# A minibinder against the Microvirga cold-shock protein

The starting design was an 89-residue minibinder that laid its third helix across the strands of a cold-shock protein from Microvirga.

Target sequence: MPHAFQVGQLVRATGKFSDRTGQDGVYEVVRLLPPDTDGVPKYRIRSQALGQERVVNQPEIAKGPQG

Starting binder sequence: MSSKEKVKEIFEAYLKSNVPPGKNDEFFAKQLEKYGIDLSKLPEETREYIYDEFLSIANNYQDGKKYKSADEMADAGVKVLKKYGVKLN

Structure prediction before any mutation:
């Protein structure tokens, strides 16, 4: 499964990840990671509000506000 | 000290530390160096993937998604190092 999002793209947290953030939950994709053995694409993302970085699987994020 | 014990200590230290935003890669790099796990011969991109995977392991444990203990995180971390060609004893 290819990565649906590109470096520099804004994304939003979904599901329980969205609940945990408590804020607007907007992140920038900073790196594409190879999928694990399950084939699910992974991303290094950085919070636009707080600068925190974390690694998430593709289902944990969705397209955010961008042009 | 075995490679697994070293990686276990790194994850335990991470969980006890309040690593500031933007400092995760530096933290893991310093910890790996502290335990003599040599990444200096790897391309920068490969080192970045190792840090990403270590952060992913820790996040999955903290979120309750994977790994029941530091021992399980250590097993996963050792596999990451081997995957990216780090020589371990």
């Amino acid at each position: 499964m290819p990565h649906a999002f590109q470096v520099g793209q804004l994304v939003r947290a979904t599901g329980k990840f969205s609940d945990r953030t408590g804020q607007d939950g907007v992140y920038e994709v900073v790196r594409l990671l190879p999928p694990d053995t399950d084939g699910v694409p992974k991303y290094r993302i950085r919070s636009q509000a707080l600068g925190q970085e974390r690694v998430v699987n593709q289902p944990e994020i969705a397209k955010g506000p961008q042009g | 000290m075995s490679s697994k014990e070293k990686v276990k200590e790194i994850f335990e230290a991470y969980l006890k530390s309040n690593v500031p935003p933007g400092k995760n890669d530096e933290f893991f790099a310093k910890q790996l160096e502290k335990y003599g796990i040599d990444l200096s011969k790897l391309p920068e991109e490969t080192r970045e993937y190792i840090y990403d995977e270590f952060l992913s392991i820790a996040n999955n444990y903290q979120d309750g998604k994977k790994y029941k203990s530091a021992d399980e995180m250590a097993d996963a971390g050792v596999k990451v190092l081997k995957k990216y060609g780090v020589k371990l004893n």

All structures here were computed, and every statement about binding is a prediction from a modeled interface, not a measurement.

Along helix 3, the binder's Glu48 formed a salt bridge with target Arg31, Asp52 with Arg31 and Arg44, Glu53 with Lys42, and Asp63 with Arg20 and Arg54. Between these acids, binder Tyr49, Leu55, Ser56 and Asn59 rested against the target. The binder's Asp25 reached target Arg44 from helix 2, and its loop residue Pro21 lay on target Gly51 and Gln52. Each candidate was made by mutating the current lead, meaning the best binder so far.

## Helix 3 across the strands

The first candidate carried aspartate in place of both Glu48 and Leu55, and it came out far behind the starting design in the prediction. Glu48 had paired with target Arg31, while Leu55 had lain against target Arg44 and Arg54. The candidate had no reliable pose. A shorter reach at 48 or lost hydrophobic contact at 55 could have contributed, but the pair did not separate them.

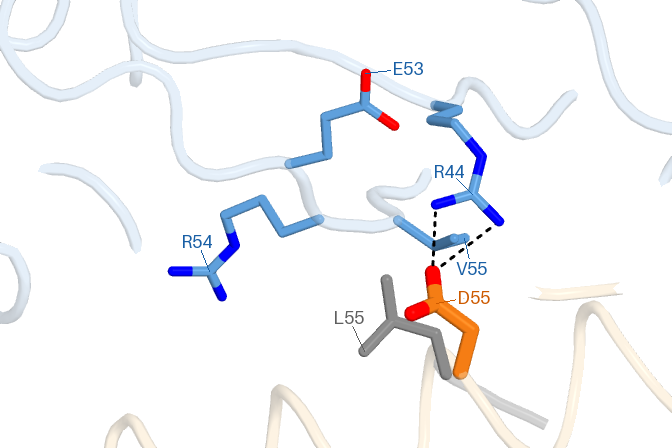
Aspartate in place of Leu55 near target Arg44, Glu53, Arg54 and Val55, with the old side chain gray, the new one orange and target residues blue. The close-ups each come from a single predicted structure, whose polar contacts are dashed; the text follows the consensus of the predictions, so the two can differ.

With tryptophan in place of Tyr49 and leucine in place of Asp63, the next candidate was predicted to bind better. Tyr49 had touched target Arg31 and Pro34; the larger tryptophan covered Leu33 and Pro34 and hydrogen-bonded to the backbone of Leu32. Leu63 gave up the salt bridges to target Arg20 and Arg54 and found no consistent partner. Elsewhere, binder Asp25 gained a bridge to target Arg31 and binder Lys83 one to Asp36, while Leu55 and Asn59 eased off target Arg54. The indole plausibly suited its nonpolar patch, though neither mutation was made alone. Both were carried forward in the new lead.

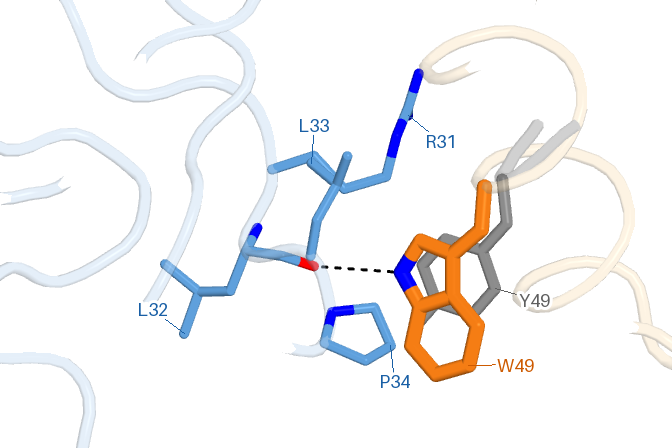
Tryptophan in place of Tyr49, with target Arg31, Leu32, Leu33 and Pro34.

## Around target Arg31, Leu33 and Arg44

Histidine in place of Pro21, together with valine in place of Asp52, was predicted to bind far worse than the current lead. The loop proline had rested on target Gly51 and Gln52, and Asp52 had bridged target Arg31 and Arg44 while touching Leu33. No dependable complex emerged. Removing an acid from between two arginines seemed the likelier cause, but the histidine could not be excluded.

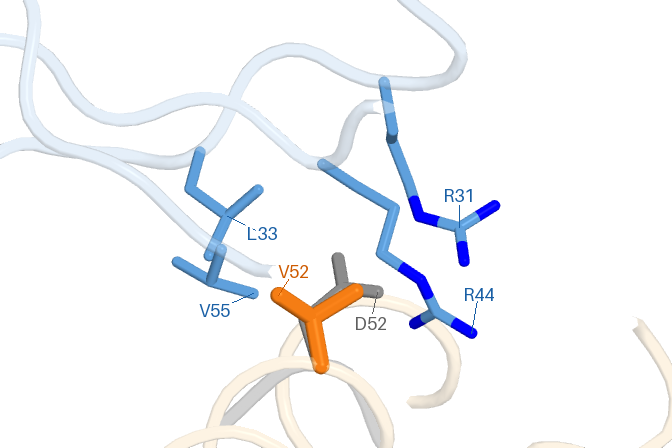
Valine in place of Asp52, laid onto the earlier design's pose, with target Arg31, Leu33, Arg44 and Val55.

Glutamate in place of Asp25, on helix 2, fell far behind in the prediction. The aspartate had paired with target Arg31 and Arg44, whereas the glutamate candidate could not be placed with confidence. Since the mutation kept the charge and added just one methylene, the site appeared sensitive to the exact position of the carboxylate.

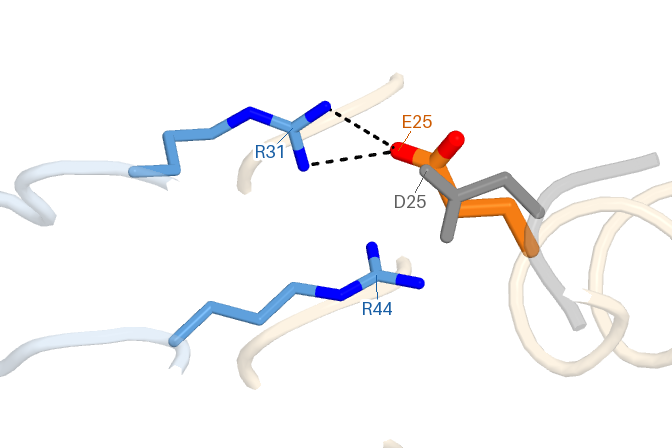
Glutamate in place of Asp25, with target Arg31 and Arg44.

A candidate with tryptophan in place of both Asp52 and Ser56 was predicted to bind much worse. Asp52 had engaged target Arg31 and Arg44, and Ser56, a helical turn along, had sat against target Val55. The docking became uncertain. Two bulky rings may have crowded this face of the helix, although bulk could not be distinguished from lost charge.

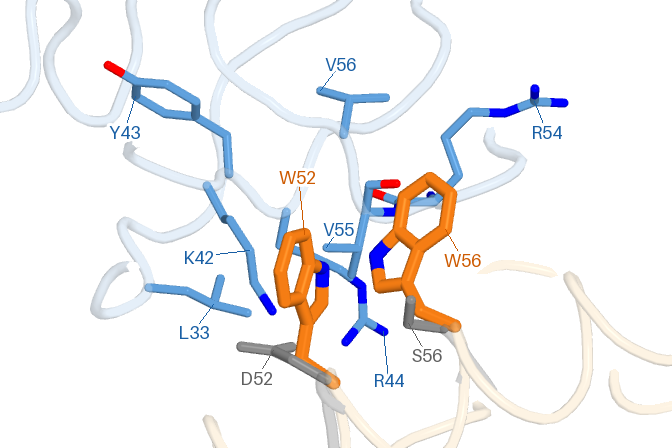
Tryptophan in place of Asp52 and Ser56, laid onto the earlier design's pose, with target residues including Leu33, Lys42, Arg44 and Val55.

Valine in place of Trp49 left the design far behind in the prediction. Tryptophan had covered target Leu33 and Pro34 and bonded to the Leu32 backbone; with valine, no convincing pose remained. Hydrophobic character alone was apparently insufficient, perhaps because a short, branched side chain offers neither the broad surface nor the hydrogen-bond donor of an indole.

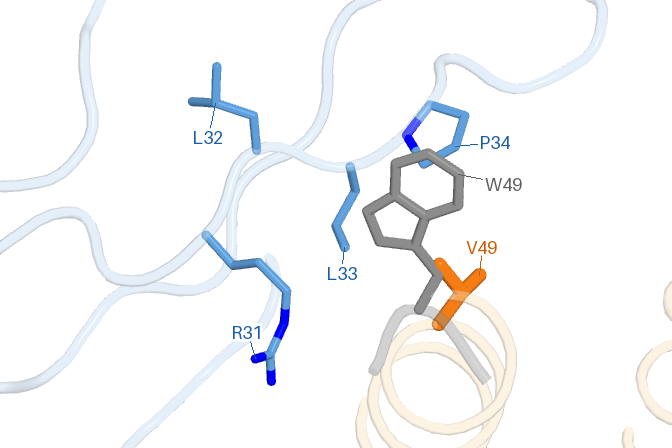
Valine in place of Trp49, beside the target stretch from Arg31 to Pro34.

With tryptophan in place of Asp25, predicted binding was far worse. The aspartate had formed salt bridges with target Arg31 and Arg44, and the candidate had no trustworthy placement. Aromatic rings can stack against arginine, but here a large neutral ring seemed a poor substitute for a compact acid.

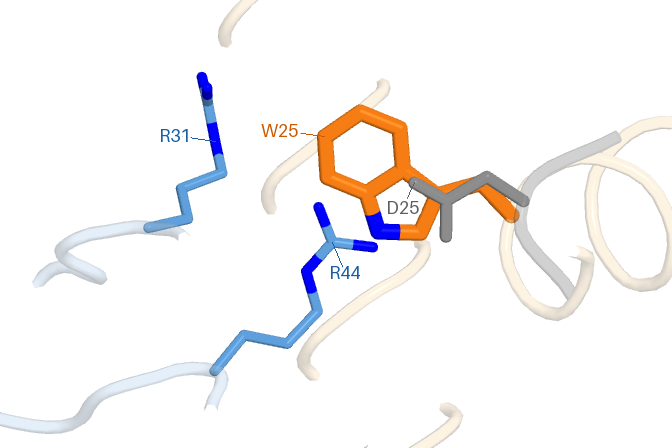
Tryptophan in place of Asp25, with target Arg31 and Arg44.

Another candidate combined tryptophan in place of Asp25 with tyrosine in place of Leu55, and it too came out far behind in the prediction. In the current lead, Leu55 touched target Arg44 and Glu53, and Asp25 shared that arginine. The pose was again unresolved. Tyrosine did not rescue the tryptophan mutation, and its own effect remained unknown.

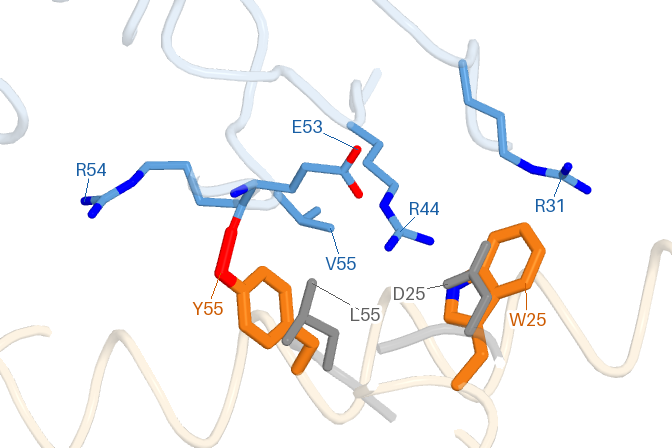
Tyrosine in place of Leu55 and tryptophan in place of Asp25, with target Arg31, Arg44, Glu53, Arg54 and Val55.

## The edges at target Lys42 and Gly51

Serine in place of the binder's Glu53 was predicted to bind worse. This helix 3 glutamate had paired with target Lys42 while lying near the like charge of target Asp36. Serine kept no regular contact with the target, so the salt bridge was probably worth more than any relief from repulsion.

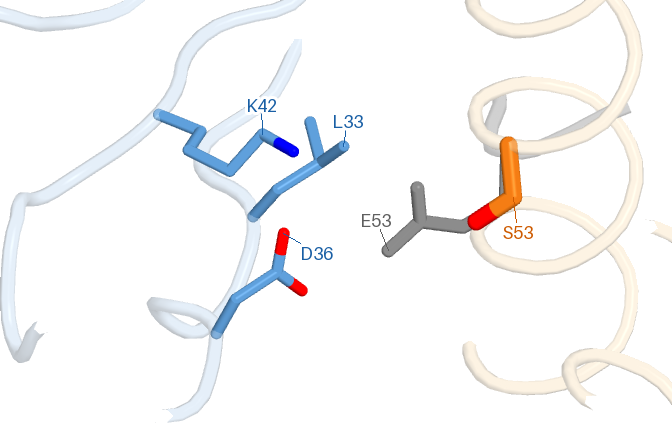
Serine in place of binder Glu53, with target Leu33, Asp36 and Lys42.

Valine in place of Gly22 came out far behind in the prediction. The loop glycine had only grazed target Gly51, and valine made no lasting contact, so the contacts did not explain the loss. The loop may have needed a backbone shape that glycine adopts easily and valine resists.

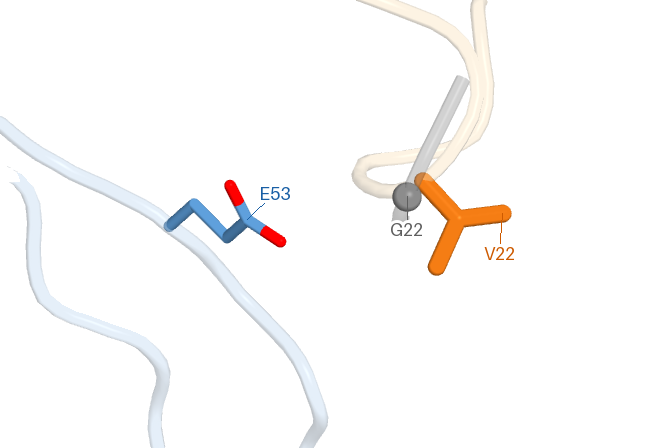
Valine in place of Gly22, with target Glu53.

## Along target Glu53 and Arg54

Glutamine in place of Asn59 came out ahead in the prediction. In the current lead, the helix 3 asparagine had merely brushed target Glu53 and Arg54. Glutamine hydrogen-bonded to the backbone of the former and lay against the latter, suggesting that an extra methylene brought the amide within reach of the strand. This candidate became the current lead.

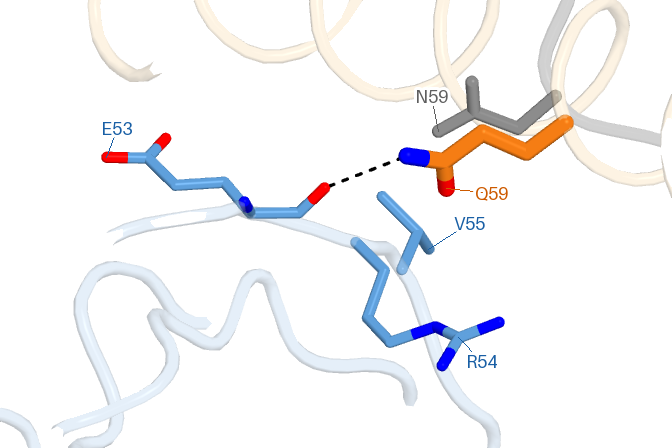
Glutamine in place of Asn59, with target Glu53, Arg54 and Val55.

Glutamate in place of Leu63 finished about level in the prediction. The leucine had by now settled against target Arg20, and glutamate exchanged that contact for a salt bridge with target Arg54. The two interactions seemed of similar value at this end of helix 3, and leucine stayed.

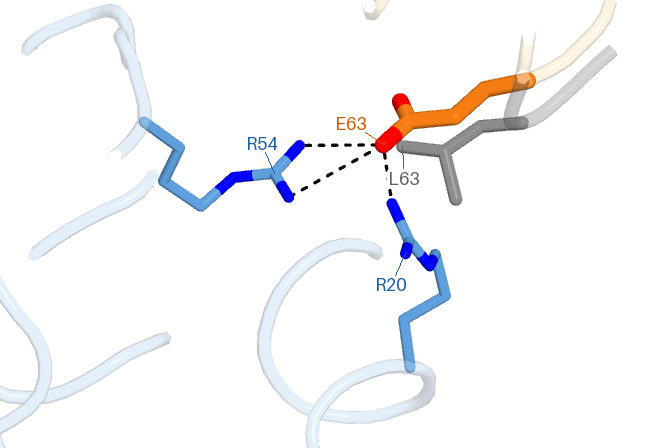
Glutamate in place of Leu63, with target Arg20 and Arg54.

## The face opposite target Arg31 and Arg44

Aspartate in place of Leu55, this time alone, was predicted to bind worse. Leucine had leaned on target Arg44, and aspartate formed a salt bridge with it. However, binder Asp25 lost its bridges to target Arg31 and Arg44, and binder Asp52 lost contact with target Leu33. Despite some new packing by binder Trp49 and Glu53, the added acid appeared to compete for an arginine that was already well served.

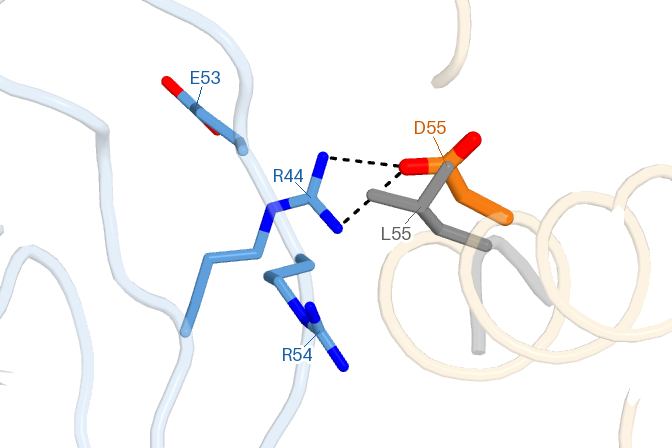
Aspartate in place of Leu55, with target Arg44, Glu53 and Arg54.

Tyrosine in place of Asp25 put the candidate far behind in the prediction. Where aspartate had linked target Arg31 and Arg44, tyrosine gave no credible arrangement. Taken with glutamate and tryptophan, this suggested that the position needed both a negative charge and a short side chain.

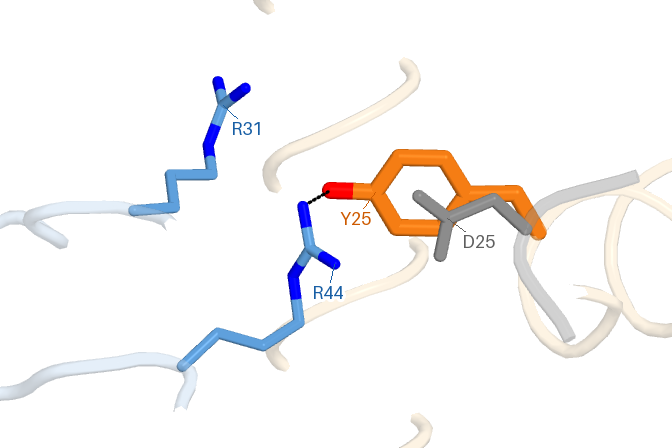
Tyrosine in place of Asp25, with target Arg31 and Arg44.

With glutamine in place of Glu48, predicted binding was essentially unchanged. Glutamine still lay against target Arg31, with a hydrogen bond replacing the salt bridge. A polar group of the same length seemed sufficient, possibly because binder Asp25 and Asp52 already balanced that arginine. The current lead kept Glu48.

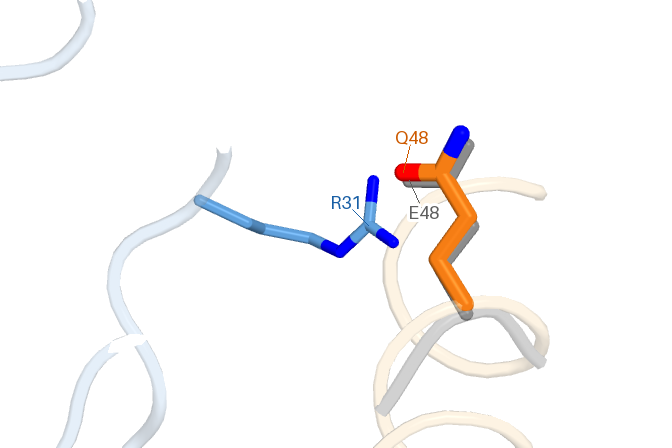
Glutamine in place of Glu48, with target Arg31.

Aspartate in place of Glu48, paired with methionine in place of Trp49, was predicted to bind far worse. The original residues had spanned the target from Arg31 to Pro34, and their replacements yielded no well-defined complex. Losing the indole was a plausible cause, given the valine result, but the shorter acid was never tested alone and may have contributed.

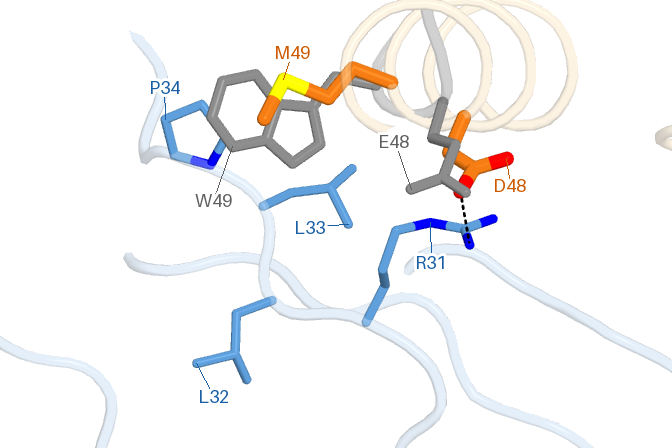
Methionine in place of Trp49 and aspartate in place of Glu48, with target Arg31, Leu32, Leu33 and Pro34.

## From target Arg20 across to Arg44

Tyrosine in place of Lys65, in the loop after helix 3, was predicted to bind better. Lysine had held a positive charge near target Arg20, whereas tyrosine rested against that arginine. Binder Asn60 also gained a hydrogen bond to Arg20, and binder Leu63 met target Thr21. Replacing repulsion with ring contact probably let this region settle onto the target's helix. The mutation joined the current lead.

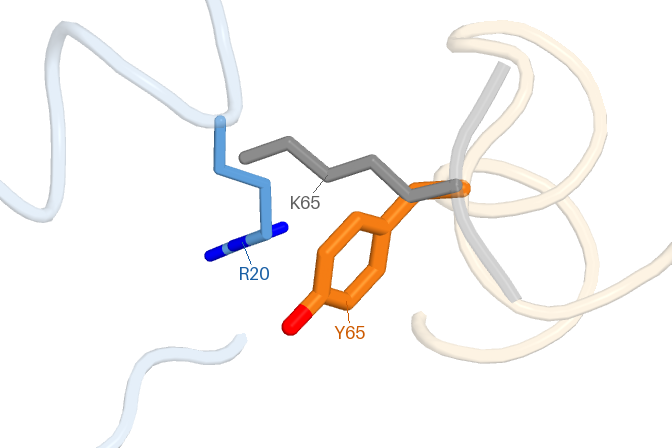
Tyrosine in place of Lys65, with target Arg20.

Glutamate in place of Asp25, combined with lysine in place of Leu55, came out far behind in the prediction. Glu25 did not keep the bridges to target Arg31 and Arg44, and Lys55 traded contact with Arg44 for a hydrogen bond to the backbone of target Glu53. Binder Ser56 also gained a bond to the target's backbone, but Trp49 and Gln59 lost theirs. Glutamate had already been costly alone, so the lysine's share was unclear.

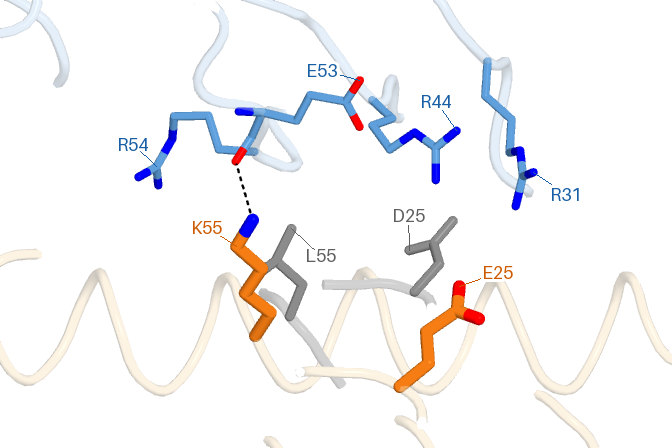
Lysine in place of Leu55 and glutamate in place of Asp25, with target Arg31, Arg44, Glu53 and Arg54.

## The whole interface

The best design carried tryptophan in place of Tyr49, glutamine in place of Asn59, leucine in place of Asp63 and tyrosine in place of Lys65. It was predicted to bind far better than the start, with a confidently modeled interface.

Final binder sequence: MSSKEKVKEIFEAYLKSNVPPGKNDEFFAKQLEKYGIDLSKLPEETREWIYDEFLSIAQNYQLGYKYKSADEMADAGVKVLKKYGVKLN

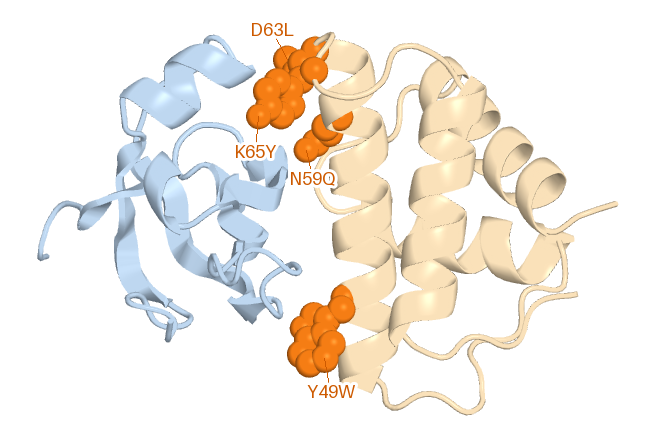
The final complex, with the target pale blue, the binder pale orange and side chains that differ from the start as orange spheres.

The predictions favored a binder that met target Arg31 and Arg44 with short acids at positions 25 and 52, although only Asp25 was tested alone. Around them, they favored tryptophan at 49 over target Leu33 and Pro34, glutamate at 53 for target Lys42, leucine at 55 against target Arg44, glutamine at 59 to reach the target's backbone, and tyrosine over lysine at 65 beside target Arg20. Position 48 accepted glutamate or glutamine, and 63 leucine or glutamate. The predictions disfavored enlarging the binder's Asp25, shrinking Trp49, adding an acid at 55 and putting valine in place of Gly22.